# Mutational analysis of a minibinder against YjbR

The target is the YjbR protein of an unclassified Agromyces.

Target sequence: MSFKDDLAAAKAAVAPAKSPVIEVAVHGKLHQVVFYRASSVDWSHAAMKHLPRMDVALDRKNGYDLAGVSREISAKYGRVLEGDVETQMPAEDWVDFWTVIAPASARDIEASVWHLHEFDAEREIEDAKKASKRRPVSRKKSG

Starting binder sequence: MMTEAEILERQIEELEKKIEEAKKEFEEVKKTDGDPDELDLIAMKIEAMEAYLRNLKRNLKREKER

Predicted structure:
Amino acid sequence: MSFKDDLAAAKAAVAPAKSPVIEVAVHGKLHQVVFYRASSVDWSHAAMKHLPRMDVALDRKNGYDLAGVSREISAKYGRVLEGDVETQMPAEDWVDFWTVIAPASARDIEASVWHLHEFDAEREIEDAKKASKRRPVSRKKSG
Amino acid sequence: MMTEAEILERQIEELEKKIEEAKKEFEEVKKTDGDPDELDLIAMKIEAMEAYLRNLKRNLKREKER
């Protein structure tokens, strides 16, 4: 019974999860982007298309190419901010965006996408476990 | 009710703690000649968390200037 109550409460929640605003330079001008957390279906679909880079430890852990997935979800879950107004761009504009930004800026965006989809999920589980005992889940494997 | 700045401050504090925990784990694994793949993973997580932290801090500064 409590599961269904918790599911209903989650559906009633006001705001979808999103990243902090990310500043990026495009052609010498400062722009702002934000990403929303993708649905589990859309995320899984993207992950299936973007096999992990086997020389990248984080990709091996996650099972997908974070750079590829970040780019794939951009059209649906990425927004450009102009003042307080969020604008959804089509996929071809996102391709141009990812092509022209600096590698460090791309990594900043990818870090926020990872945080929304992997790190926050792990933290949510840890917070739920606080009801009985606090424990760093990912750190006990080497013990 | 928490303000946006207070939410960001909580997120920053939590993330700073997680980063420090990860750095300690990195050093512990390194001291025990642990798996190089594990060291790489922890290092990549730290770098990603630090990038996100910088973004949170920028957002907090922007919020306080309102």
């Amino acid at each position: 019974m409590s599961f269904k109550d918790d599911l209903a409460a989650a559906k009633a929640a006001v705001a979808p999860a999103k990243s902090p605003v990310i500043e990026v330079a495009v052609h010498g001008k400062l722009h702002q982007v934000v990403f929303y957390r993708a649905s589990s279906v859309d995320w899984s679909h993207a992950a299936m298309k973007h096999l992990p880079r086997m020389d990248v430890a984080l990709d091996r852990k996650n099972g997908y190419d974070l750079a590829g997935v970040s780019r794939e979800i951009s059209a649906k879950y990425g927004r450009v901010l102009e003042g307080d107004v969020e604008t959804q761009m089509p996929a071809e504009d996102w391709v141009d965006f990812w092509t022209v930004i600096a590698p460090a800026s791309a990594r900043d965006i990818e870090a926020s996408v990872w945080h929304l989809h992997e790190f926050d999920a792990e933290r949510e589980i840890e917070d739920a476990k606080k009801a009985s005992k606090r424990r760093p889940v990912s750190r006990k494997k080497s013990g | 009710m928490m303000t946006e700045a207070e939410i960001l401050e909580r997120q920053i504090e939590e993330l700073e703690k997680k980063i420090e925990e990860a750095k300690k784990e990195f050093e512990e694994v390194k001291k025990t000649d642990g798996d190089p793949d594990e060291l790489d993973l922890i290092a990549m997580k730290i770098e990603a968390m630090e990038a996100y932290l910088r973004n949170l801090k920028r957002n907090l500064k922007r919020e306080k200037e309102r």

All structures and outcomes described here are computed predictions, not experimental measurements.

## 1. Asp37 to Glu, Asn55 to Leu

Both mutations lie in the binder's second helix, where Asp37 forms a salt bridge with target Arg60 and Asn55 rests against target Pro20 and Ile22. The computed result is essentially unaltered binding, so the starting sequence remains the working design. Glu37 keeps the salt bridge and Leu55 meets the same partners, suggesting that each can do its predecessor's job.

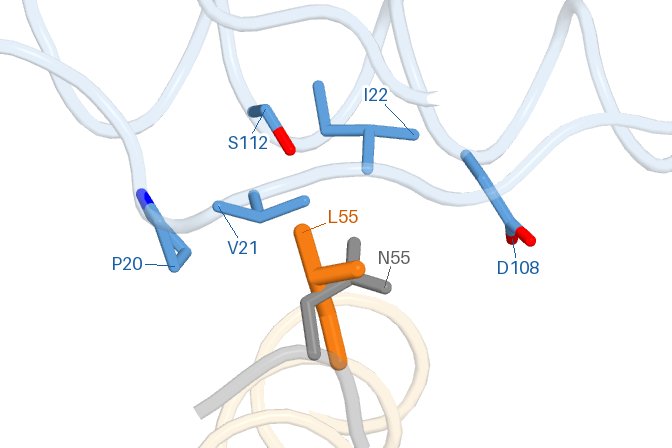
Asn55 to Leu near target Pro20 and Ile22, with the old side chain in gray, the new one in orange and target residues in blue. Here and below, any dashes link polar atoms that lie close in one sampled model; the text follows the consensus of the predictions, so the two can differ.

## 2. Glu25 to Asp, Asp40 to Gly, Arg54 to Phe

Glu25, in the binder's first helix, has no stable target contact. In the second, Asp40 grazes target Ala57 and Arg54 pairs with target Asp108. As a result of these mutations, predicted affinity is lost, and they are dropped. Asp25 and Gly40 change little at the interface, but Phe54 finds no lasting partner. The missing salt bridge may be responsible, as may glycine's tendency to destabilize helices.

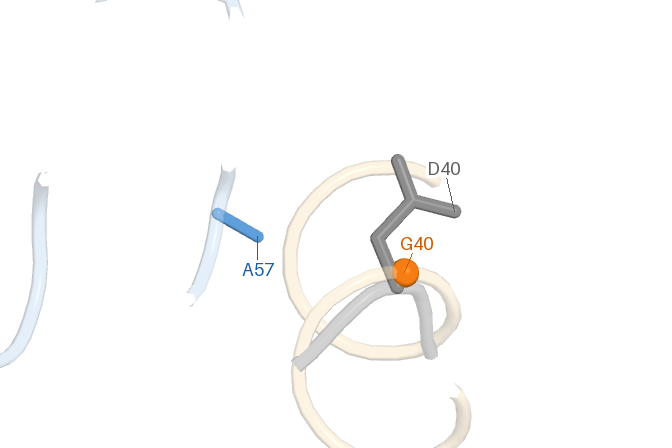
Asp40 to Gly beside target Ala57.

## 3. Asp37 to Trp, Met44 to Phe

This mutant replaces Asp37, the partner of target Arg60, and second-helix Met44, which lies along target Val56, Ala57 and Leu58. Modelled binding is diminished, and neither mutation is kept. Trp37 lies against target Asp55, Ala57 and Arg60 but cannot form a salt bridge, while Phe44 reaches only Leu58. A rigid ring probably follows this surface less well than methionine's flexible chain.

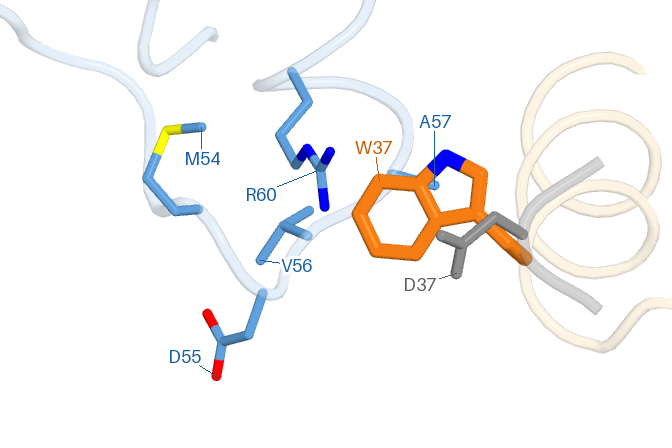
Asp37 to Trp, with target Asp55, Ala57 and Arg60.

## 4. Ile42 to Ala, Lys45 to Asn, Arg62 to Lys

In the second helix, Ile42 makes no steady target contact, Lys45 leans on target Trp114, and Arg62 touches target Val21 while pairing with Glu23. The predicted binding outlook is strongly negative, and the mutant is discarded. No reliable pose emerges, so contacts cannot explain the result. Asparagine may be too short to cover Trp114, or Ala42 may weaken the binder's own core.

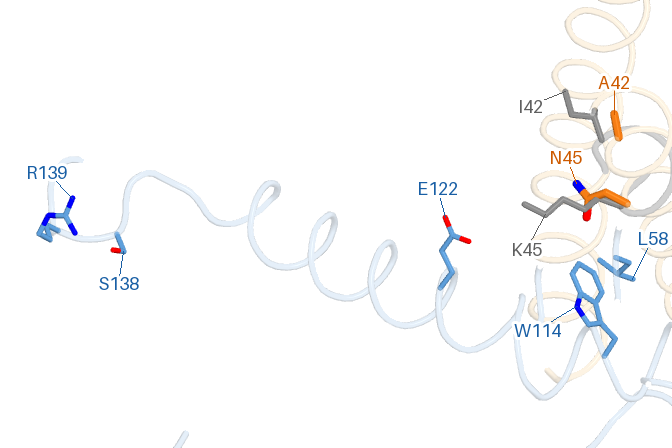
Lys45 to Asn and Ile42 to Ala, with target Leu58, Trp114 and Glu122.

## 5. Lys18 to Glu, Leu41 to Glu, Met44 to Ile

First-helix Lys18 touches target Phe119 and pairs with Glu126. Second-helix Leu41 covers target Ala57, Leu58 and Lys61, next to where Met44 meets Val56 through Leu58. The mutant's predicted grip loosens sharply, and it is set aside. The complex is again too uncertain to interpret. Plausibly, Glu18 repels Glu126, Glu41 spoils a nonpolar contact, or branched Ile44 fits poorly.

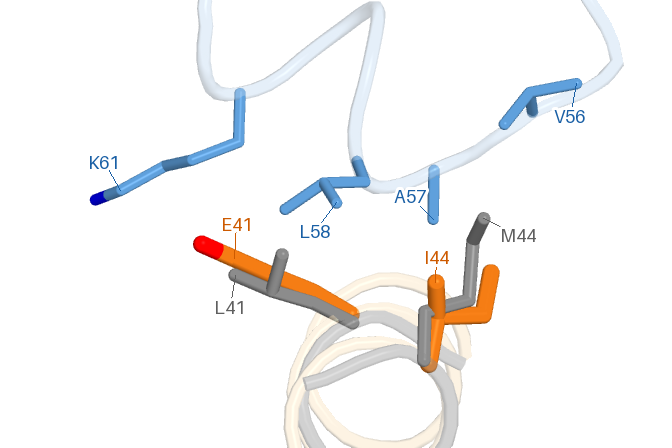
Leu41 to Glu and Met44 to Ile, with target Val56, Ala57, Leu58 and Lys61.

## 6. Met44 to Glu, Ala48 to Leu

Met44 lies along target Val56 through Leu58, and Ala48, one helical turn away, touches target Trp114. In predicted binding, this mutant far outperforms the working design and replaces it.

Glu44 preserves the packing and adds hydrogen bonds to the backbone of Ala57 and Leu58. Leu48 extends to target Leu66, Arg107 and Ala111 as well as Trp114, and binder Lys45 now also meets Leu58. The carboxylate probably satisfies exposed backbone amides while leucine fills space that alanine left empty, although their contributions cannot be separated.

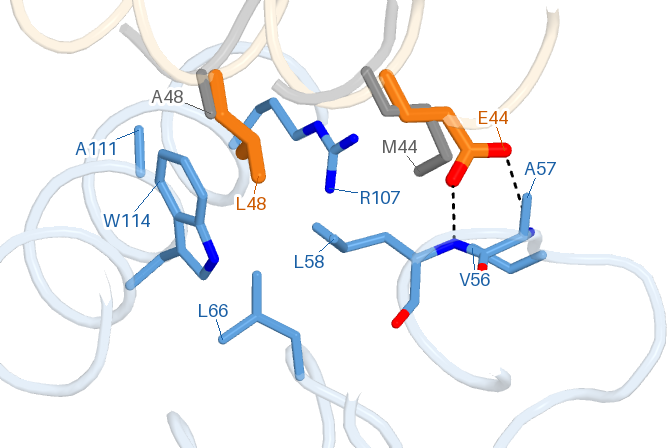
Met44 to Glu and Ala48 to Leu, with target Val56, Ala57, Leu58, Leu66, Arg107, Ala111 and Trp114.

## 7. Lys18 to Asn, Met49 to Leu, Ala51 to Ile

Lys18 rests on target Phe119. In the second helix, Met49 contacts target Trp114 and Phe119, while Ala51 only skims Asp108 and Ala111. Computed binding is tighter, and all three mutations enter the working design.

Asn18 and Leu49 retain those aromatic partners, and Ile51 sits firmly against Asp108 and Ala111. This added packing may explain the gain, though it is not tested alone. The gain comes despite Leu48 losing target Leu66 and Arg107, and binder Glu14 losing its salt bridge to target Arg123.

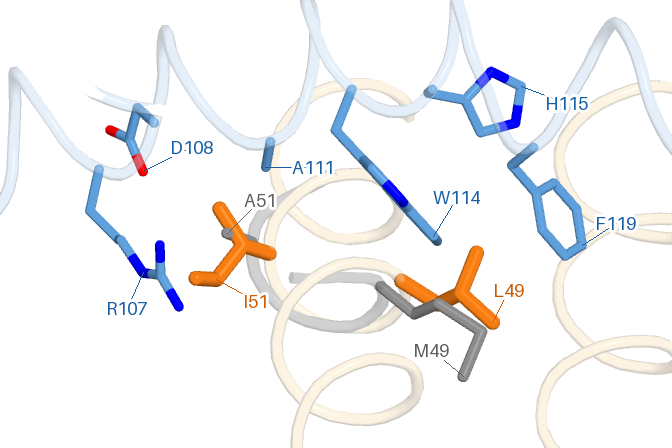
Met49 to Leu and Ala51 to Ile, with target Asp108, Ala111, Trp114 and Phe119.

## 8. Lys31 to Arg, Lys45 to Met, Asn55 to Leu

First-helix Lys31 has no stable target partner, Lys45 touches target Leu58 and Trp114, and Asn55 now only brushes target Pro20, Ile22 and Ser112. Predicted affinity is neither gained nor lost, and the working design stands. Arg31 stays unengaged, Met45 keeps only Trp114, and Leu55 meets target Asp108. Position 45 appears to depend more on its long chain than on its charge.

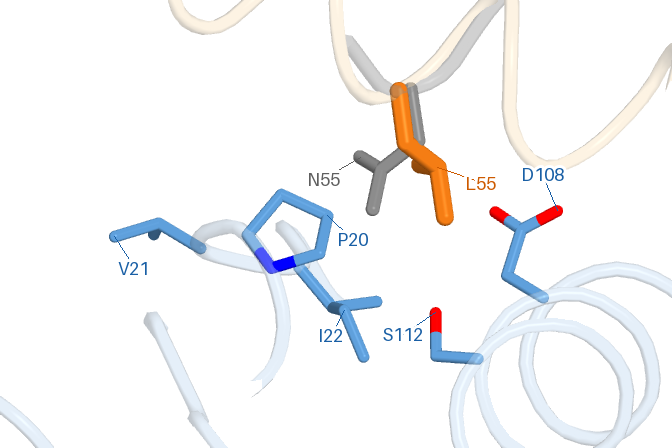
Asn55 to Leu, with target Pro20, Ile22, Asp108 and Ser112.

## 9. Glu21 to Met, Lys45 to Arg, Leu48 to Met

Here the mutations affect first-helix Glu21, which lacks a steady contact, Lys45 on target Leu58 and Trp114, and Leu48 on target Ala111 and Trp114. Modelled binding is about the same, so none is adopted. Met21 remains free, Arg45 trades Leu58 for a salt bridge with target Glu122, and Met48 adds Leu58. These exchanges may balance out, and an exposed salt bridge often contributes little.

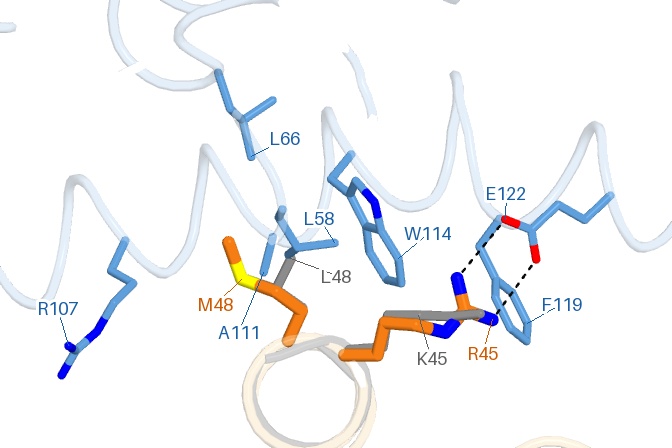
Leu48 to Met and Lys45 to Arg, with target Leu58, Ala111, Trp114 and Glu122.

## 10. Glu44 to Val, Ile51 to Gln

Glu44 lies along target Val56 through Leu58 and hydrogen-bonds to that loop-to-helix backbone, while Ile51 contacts target Asp108 and Ala111. The predicted outlook is negative, and the mutant is not retained. Val44 touches only Leu58. Gln51 keeps its packing and, like binder Asn55, gains a hydrogen bond to Asp108. These new bonds apparently fail to offset the loss at position 44.

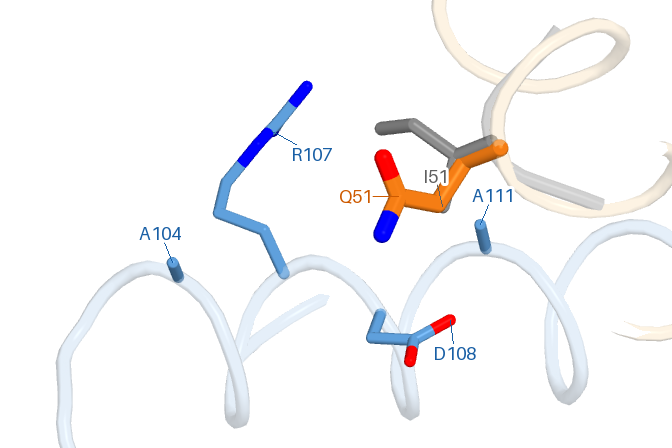
Ile51 to Gln, with target Asp108 and Ala111.

## 11. Glu44 to Lys, Lys45 to Leu, Asn59 to Ala

Glu44 binds the backbone of target Ala57 and Leu58, and Lys45 touches target Leu58 and Trp114. Further along the same helix, Asn59 contacts target Pro20 and Val21, hydrogen-bonding to the latter's backbone. The modelled grip loosens greatly, and the mutations are dropped.

Lys44 and Ala59 scarcely reach the target, and Leu45 keeps only Trp114. Binder Asp37 and Glu47 lose their salt bridges to target Arg60 and Arg107, although Glu14 regains Arg123. Losing backbone hydrogen bonds at both ends of the interface is a likely cause.

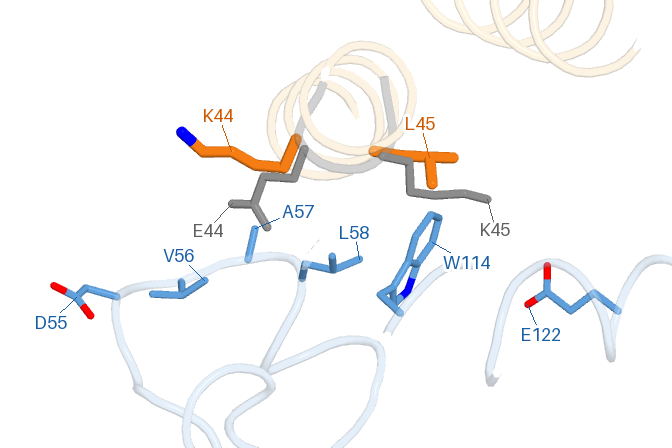
Glu44 to Lys and Lys45 to Leu, with target Ala57, Leu58 and Trp114.

## 12. Asn18 to Tyr, Leu41 to Tyr, Leu48 to Ile

Asn18 touches target Phe119, Leu41 covers target Ala57, Leu58 and Lys61, and Leu48 sits on target Ala111 and Trp114. Predicted binding parallels that of the working design, which is retained. Tyr18 keeps Phe119, Tyr41 gives up Ala57, and Ile48 adds Leu58 and Arg107, while binder Glu47 loses its salt bridge. All three sites seem to accept other bulky side chains.

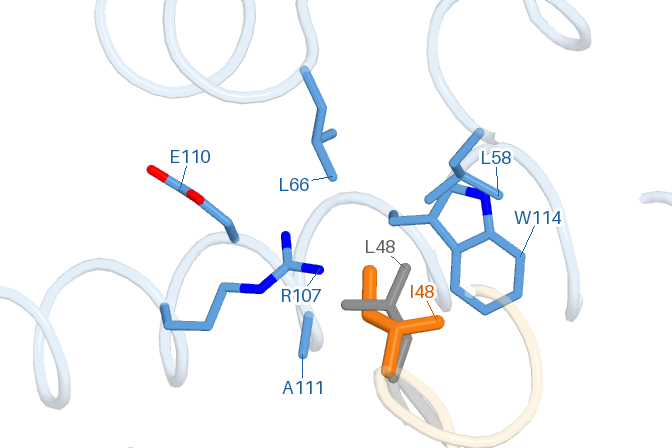
Leu48 to Ile, with target Leu58, Arg107, Ala111 and Trp114.

## 13. Thr32 to Ile, Ala43 to Ser

Neither Thr32, in the binder's first helix, nor Ala43, in its second, has a lasting target contact. Computed binding is essentially unaltered, and the mutations are not kept. Both new residues also stay off the interface, which probably explains the result. Binder Glu14 regains target Arg123 without evident benefit.

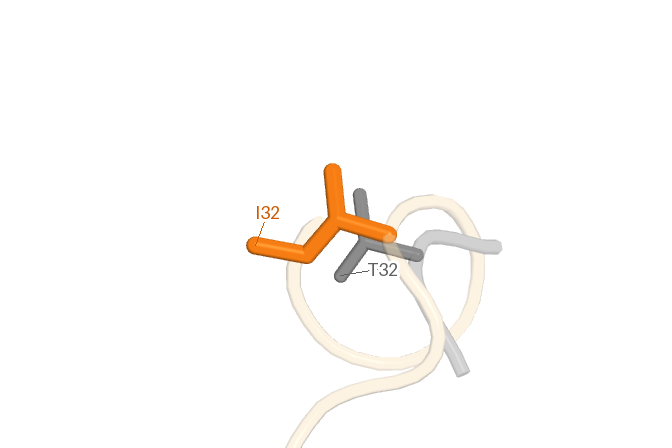
Thr32 to Ile, with no target residue near enough to be drawn.

## 14. Glu21 to Leu, Leu41 to Tyr

Binder Glu21 has no steady partner, whereas Leu41 covers target Ala57, Leu58 and Lys61. Predicted affinity neither rises nor falls appreciably, leaving the working design unchanged. Leu21 remains unengaged, and Tyr41 again holds Leu58 and Lys61 without Ala57. The ring appears to be an adequate substitute for leucine here.

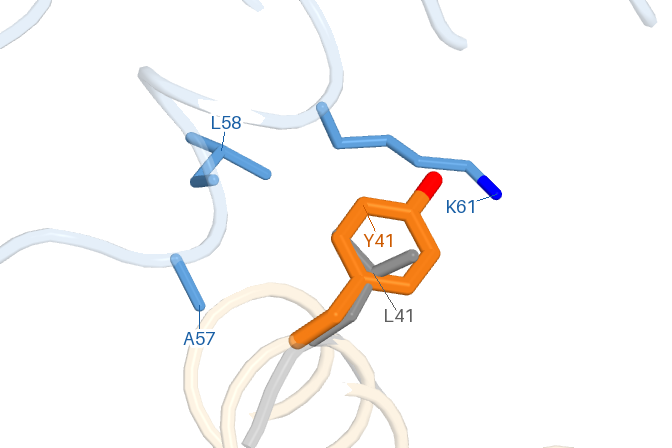
Leu41 to Tyr, with target Ala57, Leu58 and Lys61.

## 15. Lys45 to Met, Asn55 to Leu

This mutant repeats mutant 8 without its Lys31 mutation, replacing Lys45 on target Leu58 and Trp114, and Asn55 at the margin of target Pro20, Ile22 and Ser112. Modelled binding is largely unaffected, and the pair is not adopted. Met45 again keeps Trp114 and Leu55 meets Asp108. The agreement suggests that Arg31 was not masking an effect.

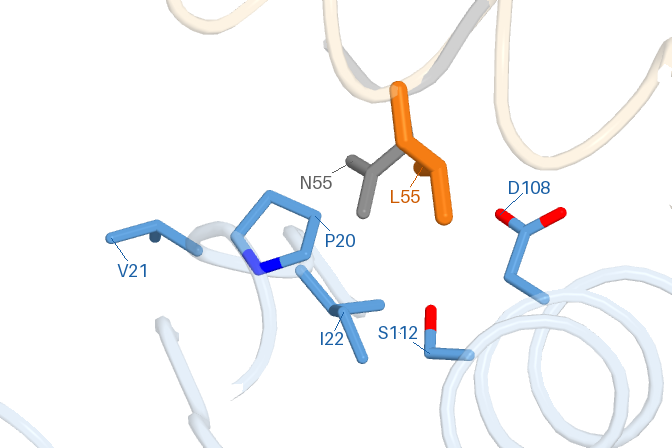
Asn55 to Leu, near target Pro20, Ile22, Asp108 and Ser112.

## 16. Asp37 to Glu, Asn55 to Lys

Asp37 pairs with target Arg60, and Asn55 lightly touches target Pro20, Ile22 and Ser112. The predicted outlook is neutral, so the working design stays. Glu37 preserves its pairing, Lys55 forms a salt bridge with target Asp108, and binder Arg58 gains one with target Glu23. These additions may be too exposed to water to matter.

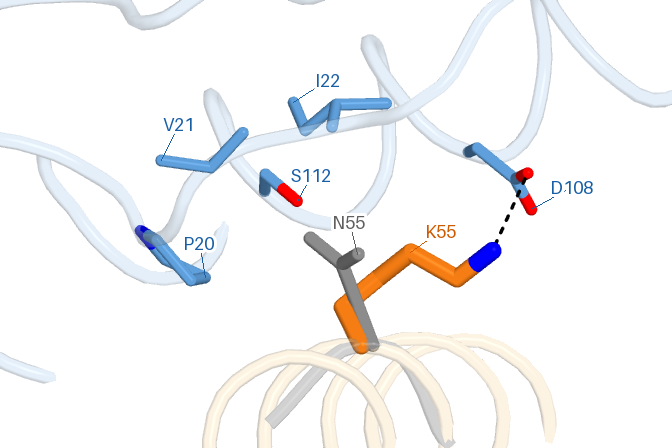
Asn55 to Lys, with target Pro20, Ile22, Asp108 and Ser112.

## 17. Leu49 to Asp, Asn59 to Tyr

Leu49 lies against target Trp114 and Phe119, and Asn59 contacts target Pro20 and Val21, with a hydrogen bond to the Val21 backbone. The predicted grip loosens markedly, and the mutant is discarded. Asp49 hydrogen-bonds to target His115 but abandons both aromatic rings, and binder Asn18 also loses Phe119. Tyr59 keeps the packing without the hydrogen bond. Both a charge on the aromatic patch and the missing backbone bond could contribute.

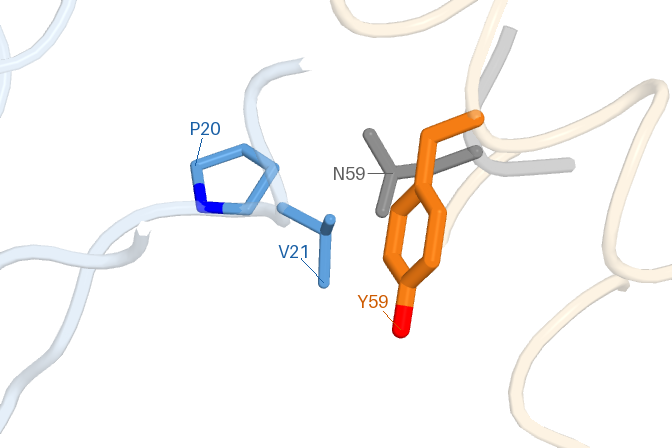
Asn59 to Tyr, with target Pro20 and Val21.

## 18. Glu44 to Asp, Leu48 to Val, Arg62 to Lys

Glu44 both packs along and hydrogen-bonds to the target's Val56 to Leu58 segment. Leu48 contacts target Ala111 and Trp114, and Arg62 lies on target Val21 and Glu23, pairing with the latter. In predicted binding, the mutant falls far short of the working design and is dropped.

Asp44 keeps the hydrogen bonds and Lys62 the salt bridge, but both lose their packing. Val48 reaches the same partners with less bulk. Preserving polar bonds thus seems insufficient when side chains shrink.

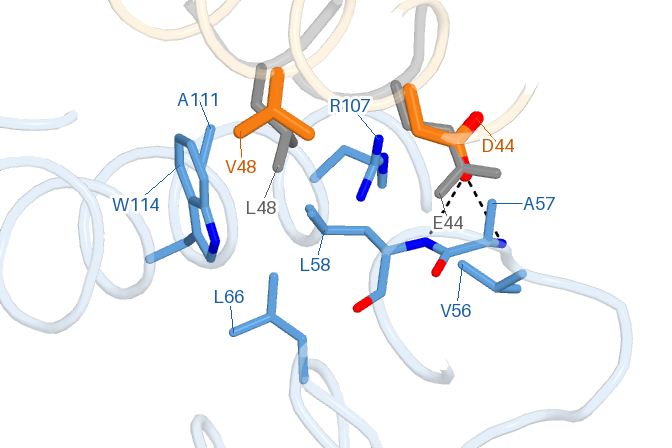
Glu44 to Asp and Leu48 to Val, with target Val56, Ala57, Leu58, Ala111 and Trp114.

## The final design and what YjbR favors

The best design is mutant 7, which carries Lys18 to Asn, Met44 to Glu, Ala48 to Leu, Met49 to Leu and Ala51 to Ile. It has a confidently modelled interface and is predicted to bind far better than the starting design.

Final binder sequence: MMTEAEILERQIEELEKNIEEAKKEFEEVKKTDGDPDELDLIAEKIELLEIYLRNLKRNLKREKER

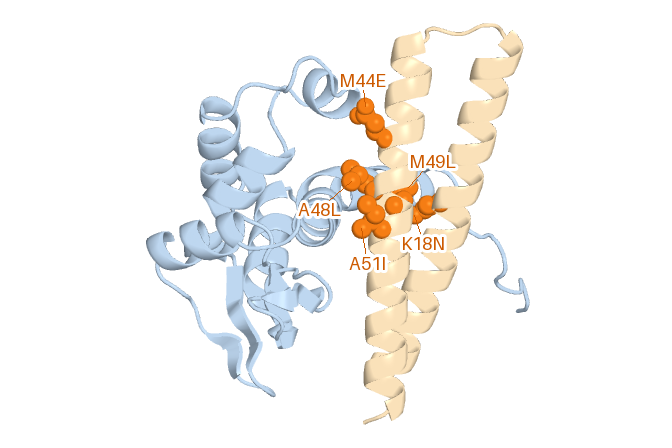
The final complex, with the target in pale blue, the binder in pale orange and side chains that differ from the start as orange spheres.

The predictions favor an interface carried by the binder's second helix, although mutations were always combined and individual roles are inferred. Position 44 is best served by glutamate, which both packs against the target and bonds to the backbone of its Ala57 and Leu58. Around target Ala111, Trp114 and Phe119, the models favor substantial nonpolar residues: leucine, methionine or isoleucine at 48, leucine at 49 and isoleucine at 51. Position 45 suits a long chain such as lysine, arginine or methionine, and position 41 takes leucine or tyrosine.

At the ends, the models favor an acid at 37 for target Arg60, asparagine at 59 for the Val21 backbone, and arginine at 62 for Val21 and Glu23. Binder Tyr52, against target Pro20, Ser112 and His115, is never varied. Positions 18 and 55 tolerate several residues, and extra peripheral salt bridges bring no clear predicted gain.

The predictions argue against short, branched, aromatic or positive residues at 44, acids at 41 or 49, shortening 45, 48 or 62, and giving up the backbone hydrogen bond at 59.